Designing a minibinder against a SpoIIAA-like protein

The site on this SpoIIAA-like protein from Comamonadaceae poses a problem of mixed chemistry. Its helices display a phenylalanine and several aliphatic side chains amid acids, glutamines, a histidine and a lysine. A binder has to cover the nonpolar surface without stripping water from polar groups that it cannot partner.

Target sequence: MGFQVDINRFVDYMEVVVSGPSDIKSFVDLVHDIEEDSLSWADRKVLVDLRHVAGQLDATEQVFLGELVAQQLPHLEKVASVVPAEQITRNSEAAARTHGMQLRVFVSHDEAVSWLREGAAA

Starting binder, 68 residues: NRRKKLKRLLKTLEVAERRHEDGAEEFLDFLEENGDSASNEEIIKEMEKFLSKPDSLFEMFRELIEDL

Every structure and every effect on binding described here is a computational prediction, and none is a measurement. The starting binder meets the target with helices 1 and 4, which converge on target F64. Each variant is made from the running best, initially the starting design.

1. V15L, S56Y and L57N come together. Binder V15 rests on target F64, E67, L68 and Q71, S56 hydrogen-bonds to target E61, and L57 lies against F64. The variant is predicted to perform far worse than the running best. It has no reliable bound arrangement. Crowding at position 15 or lost nonpolar cover at 57 could be responsible, but the effects cannot be separated.

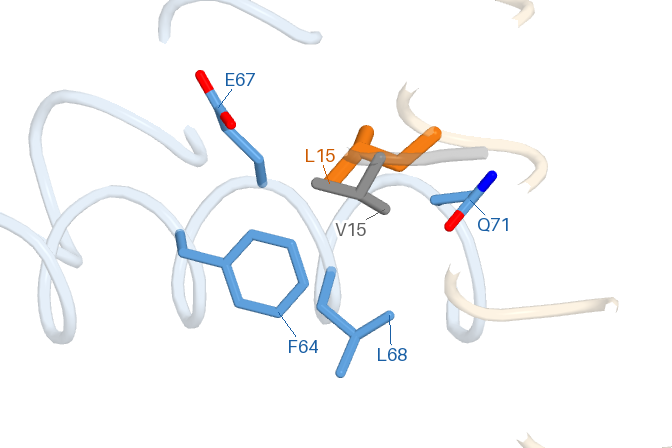
Binder V15L, with the old side chain gray, the new one orange, and target F64, E67, L68 and Q71 blue. Each close-up shows one of several predicted models, with close polar atoms joined by dashes; the text follows the consensus of the predictions, so the two can differ.

2. K4R, S56T and L64M alter binder residues that meet target E36, E61 and K25, respectively. Modelled binding is essentially unaffected. R4 forms salt bridges with both target D33 and E36, T56 trades E61 for target T60, and M64 reaches target V28 as well as K25. Gains and losses may cancel, and the set is not kept.

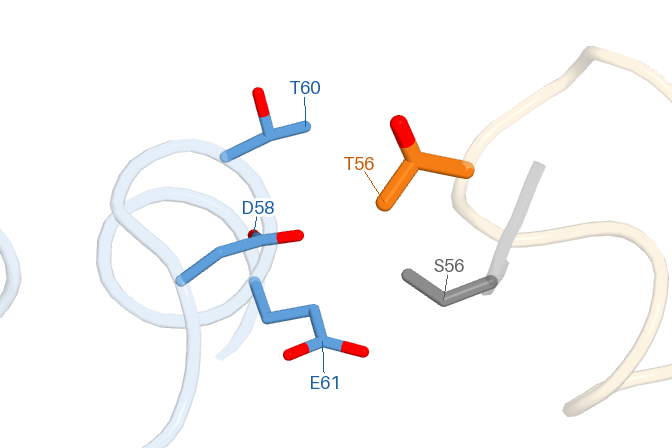
Binder S56T beside target D58, T60 and E61.

3. L57F puts an aromatic ring in place of a binder leucine that touches target F64. Predicted association is on par with the running best. F57 reaches target T60, E61 and F64, while binder S56 loses its packing against E61. There seems to be room for the ring but no net reward, so leucine stays.

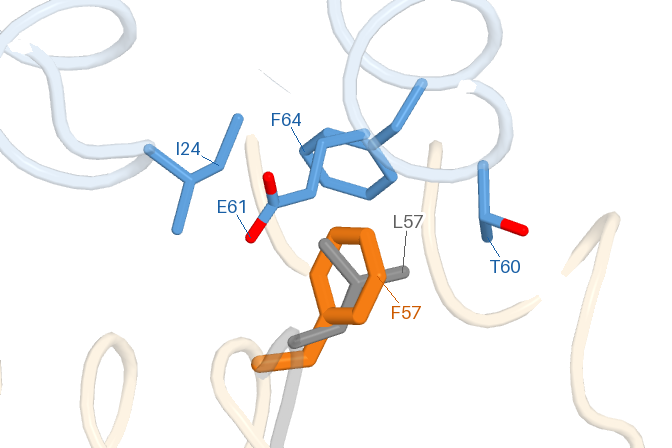
Binder L57F among target I24, T60, E61 and F64.

4. R8K replaces a binder arginine that lies against target H32 and forms salt bridges with D33 and E36. The variant is predicted to perform worse, and its placement on the target is uncertain. Since lysine keeps the charge, the likely loss is arginine's broad guanidinium group, which can engage two carboxylates at once.

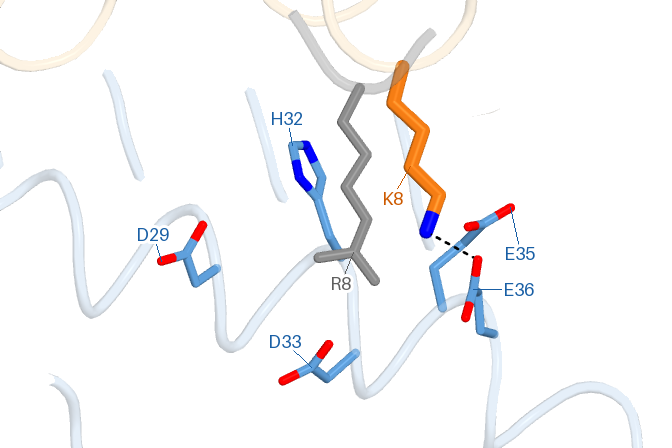
Binder R8K facing target D29, H32, D33, E35 and E36.

5. E14P changes a glutamate in binder helix 1 that only grazes target Q71. Computed binding suffers greatly, and no dependable complex emerges. Proline lacks the backbone amide hydrogen that a helix needs, so it probably distorts the segment carrying binder T12 and V15.

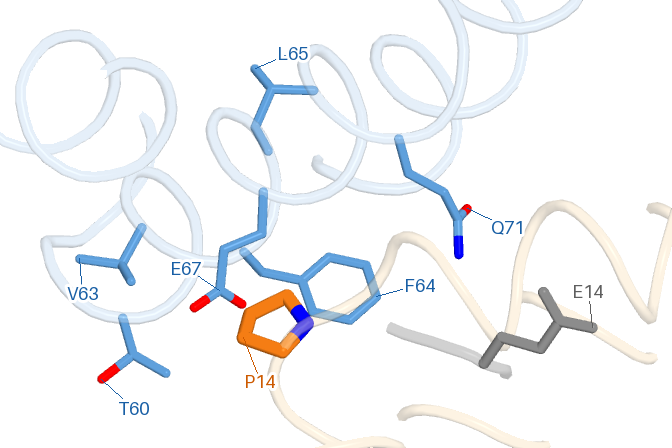
Binder E14P, laid onto the earlier design's pose, with target T60, V63, F64, L65, E67 and Q71.

6. A16T enlarges a binder alanine at the fringe of target F64. The expected association matches that of the running best. Threonine also makes only glancing contact, and binder V15 loses its contact with target Q71. The added bulk appears to cover little, and alanine is retained.

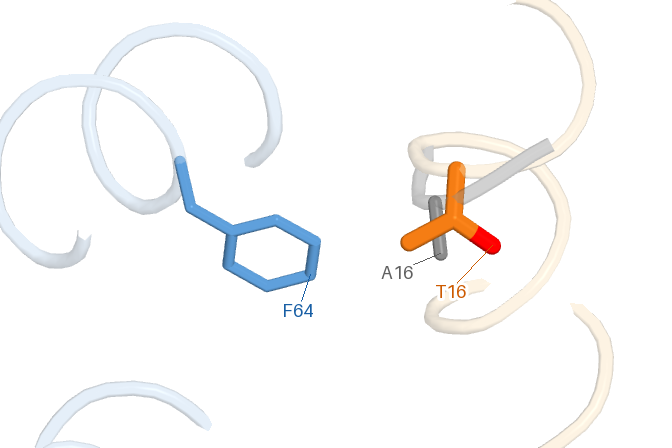
Binder A16T near target F64.

7. R18N shortens and neutralizes a helix 1 side chain that just brushes target Q71. The variant is predicted to perform better and becomes the running best. N18 is equally peripheral to Q71, so the contacts do not explain the gain.

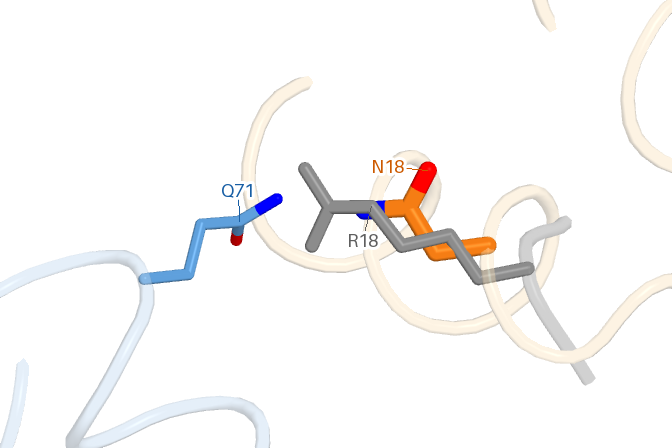
Binder R18N near target Q71.

8. K4M, A16V and M60F are combined. Binder K4 pairs with target E36, A16 skims target F64, and M60 sits among target I24, K25, V28 and F64. Predicted binding suffers. M4 has no lasting partner, V16 remains marginal, and F60 no longer reaches F64. Other contacts shift, with binder K11 gaining a salt bridge to target E35 and S56 losing its hydrogen bond to target E61. The missing charge or the rigid ring may be at fault, but neither is tested alone.

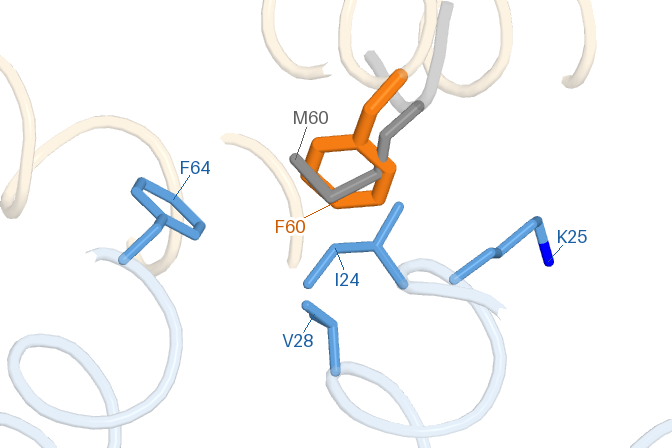
Binder M60F among target I24, K25, V28 and F64.

9. V15N puts an amide where binder valine meets target F64, E67, L68 and Q71. Modelled association is strongly disfavored relative to the running best. N15 keeps those neighbors and hydrogen-bonds to the F64 backbone, while binder K11 gains a salt bridge to target E35 and R19 loses packing against E67. The new bonds probably cannot repay the cost of burying a polar group in a nonpolar spot.

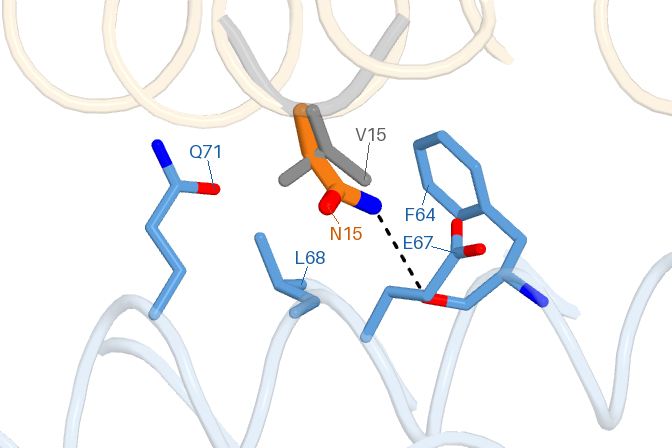
Binder V15N against target F64, E67, L68 and Q71.

10. T12L replaces a binder threonine that touches target V28 and F64 and hydrogen-bonds to H32. The variant is predicted to perform worse than the running best. Leucine adds target L68 but gives up the hydrogen bond, and the losses elsewhere include the salt bridge from binder R8 to target D33. A small hydroxyl-bearing residue seems better suited to this boundary between polar and nonpolar surface.

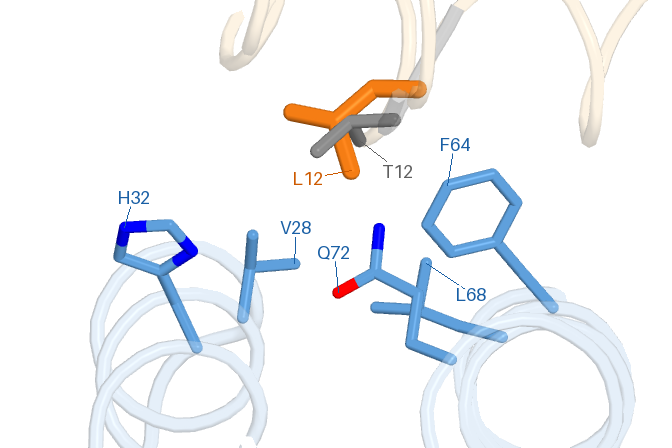
Binder T12L with target V28, H32, F64, L68 and Q72.

11. K7R exchanges one basic residue for another at a helix 1 position with no persistent target contact. Computed binding improves, and the substitution is carried forward. R7 finds no steady partner either. Arginine's somewhat greater preference for helices might contribute, but the interface offers no explanation.

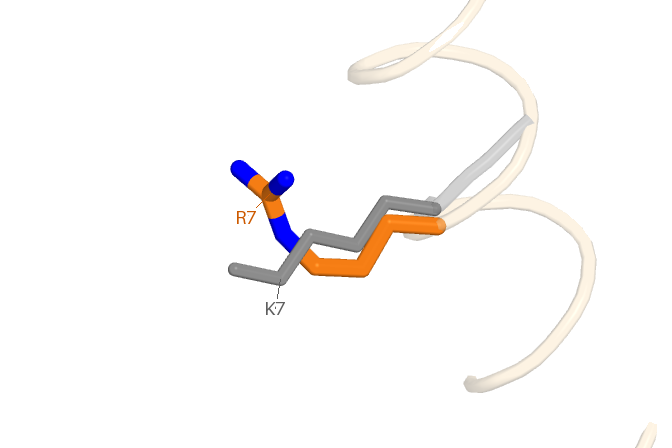
Binder K7R, with no target residue close enough to draw.

12. E21I, D29K and I44L alter the binder in a loop, helix 2 and helix 3, respectively, at positions that do not steadily engage the target. Predicted association is favored over the running best, and all three are kept. The new residues also lack stable target contacts. Making the binder less negative may suit this acidic site, although no single substitution can be credited.

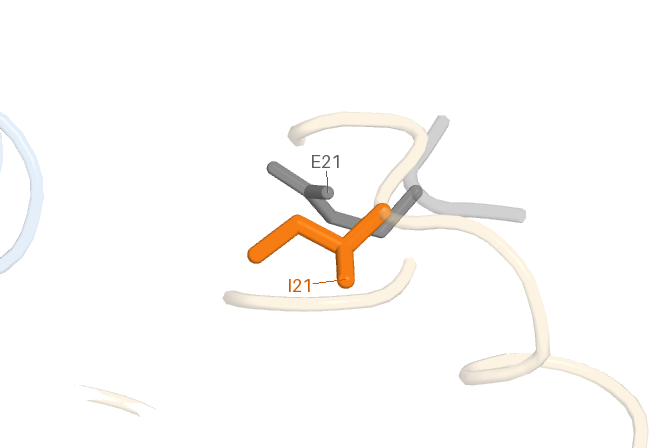
Binder E21I, with no target residue within drawing range.

13. K5N removes a charge from a helix 1 position that has no regular target partner. The variant is predicted to perform better and becomes the running best. N5 likewise has no partner. Binder K4 gains packing against target E36, T12 loses target V28, and binder D67 approaches the like-charged target D29. These shifts do not clearly explain the gain, which also cautions against assuming that more positive charge is always better.

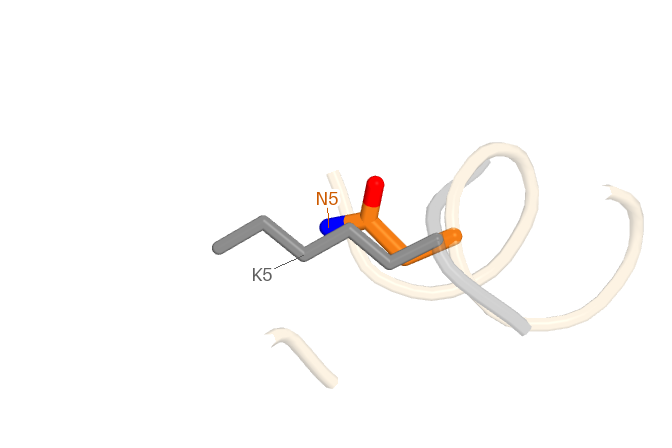
Binder K5N, with no target residue near enough to show.

14. R8E, R19Y and E63S are made together. Binder R8 engages target H32, D33 and E36, R19 lies along target V63 and F64 and pairs with E67, and binder E63 touches target K25. Modelled binding suffers badly. E8 hydrogen-bonds to H32, Y19 rests on target T60 and V63, and S63 still meets K25. Losing both arginines' salt bridges while placing an acid among acids is a plausible cause, though each substitution's share is unknown.

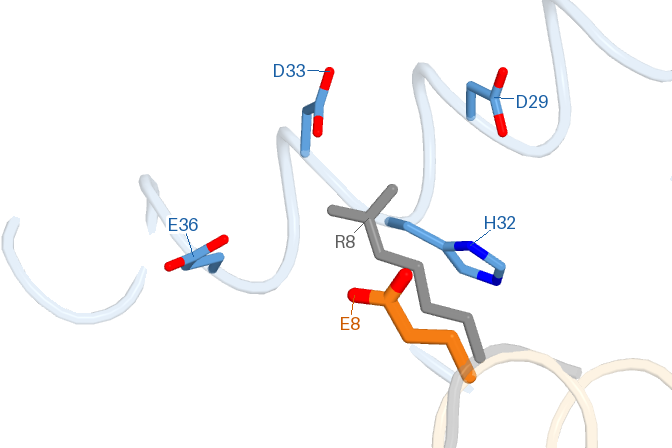
Binder R8E facing target D29, H32, D33 and E36.

15. R62K changes a helix 4 arginine that makes no sustained target contact. Expected association is on par with the running best. Lysine keeps the charge and also stays out of the interface, which may be why little changes. Arginine remains.

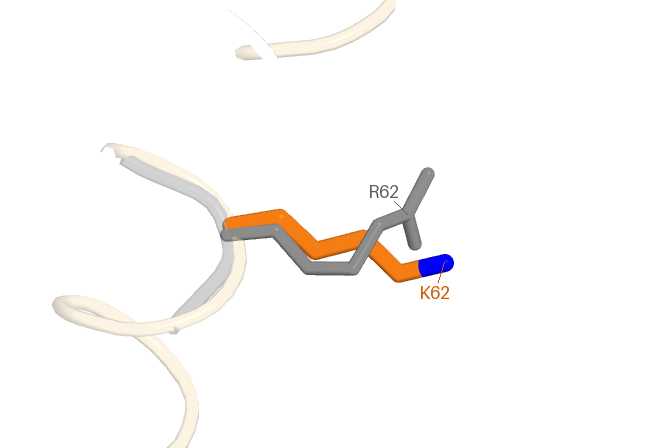
Binder R62K, with no target residue close enough to appear.

16. L10I swaps a helix 1 leucine, which has no steady target partner, for its isomer. The variant is predicted to perform about as well as the running best and is not adopted. I10 also lacks a partner, and the helix apparently tolerates the different branching.

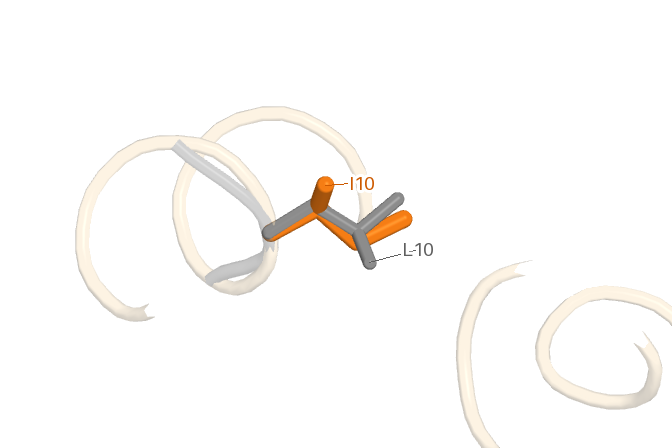
Binder L10I, too far from the target for any of its residues to be drawn.

17. E17K, N34H and E59N change positions in binder helices 1, 2 and 4, none in lasting contact with the target. Computed binding is largely unaffected. The new residues form no stable contacts, and binder E14 loses a hydrogen bond to target Q71. Here a more positive binder brings no evident benefit, and the set is left behind.

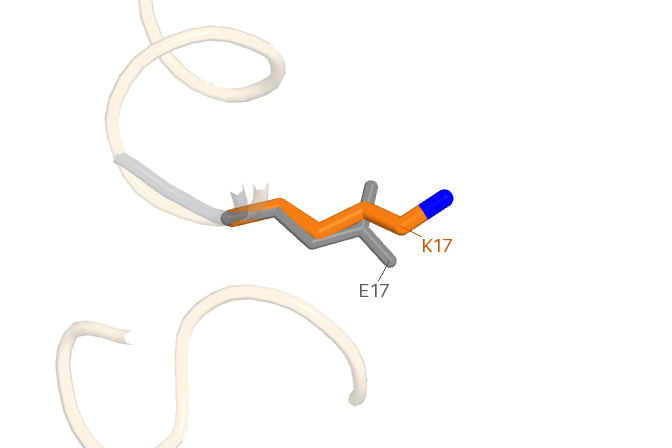
Binder E17K, with no target residue near enough to include.

18. L57V shortens the binder leucine that lies against target F64. Predicted association is strongly disfavored relative to the running best. V57 still touches F64, so the contacts alone do not explain so large a drop. Given that phenylalanine is tolerated, valine's shorter reach or the poor fit of its beta-branched shape to a helix may be the cause.

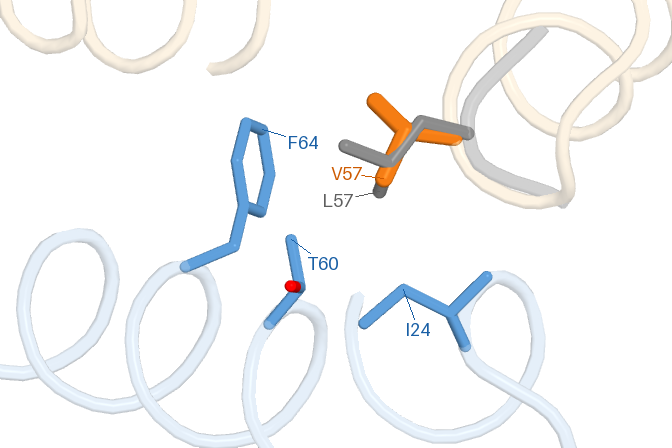
Binder L57V with target I24, T60 and F64.

19. E63Q neutralizes a binder glutamate that rests against target K25. The variant is predicted to perform on par with the running best, so glutamate stays. Q63 keeps the contact, suggesting that it depends little on charge.

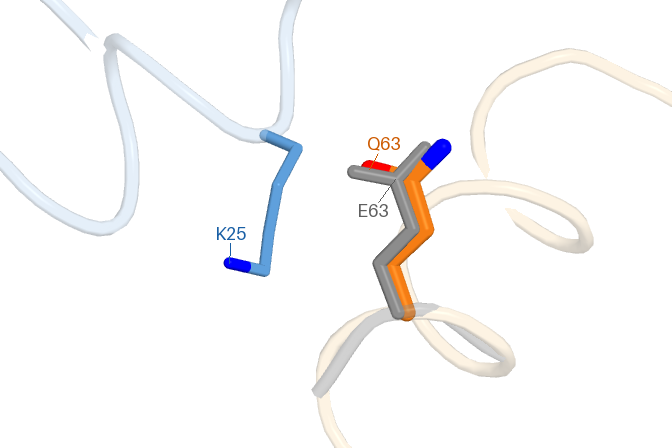
Binder E63Q beside target K25.

The best design overall comes from variant 13 and carries K5N, K7R, R18N, E21I, D29K and I44L. It is predicted to bind far better than the starting design, with a confidently modelled interface.

Final sequence: NRRKNLRRLLKTLEVAENRHIDGAEEFLKFLEENGDSASNEEILKEMEKFLSKPDSLFEMFRELIEDL

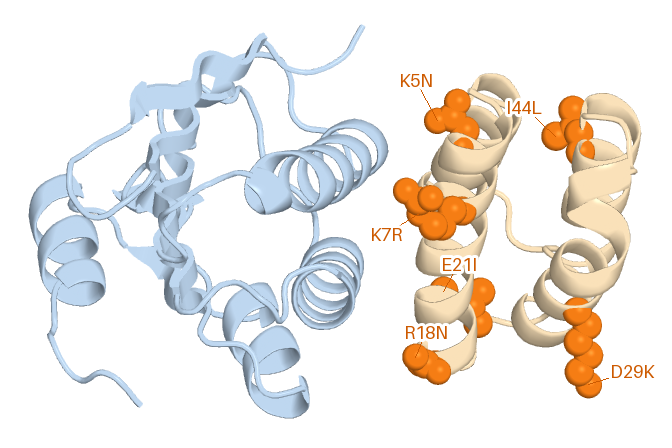
The final complex, with the target pale blue, the binder pale orange, and side chains that differ from the start as orange spheres.

The predictions favor a binder that surrounds target F64 with nonpolar side chains: a compact valine at position 15, leucine or phenylalanine at 57, and methionine at 60, although that last position is only varied alongside others. Around this core they favor T12 hydrogen-bonded to target H32, and arginine specifically at position 8, spanning target D33 and E36. The best model also pairs binder R19 with target E67 and binder D67 with target K25, while binder K11 and E14 hydrogen-bond to target Q71 and S56 to target E61.

The predictions argue against a polar residue at binder position 15, valine at 57, leucine at 12, proline within helix 1 and the loss of R8. Extra contacts do not in themselves signal improvement. Every computed gain comes from positions with little or no target contact, so the favored course is to preserve the central interface and vary the surrounding scaffold.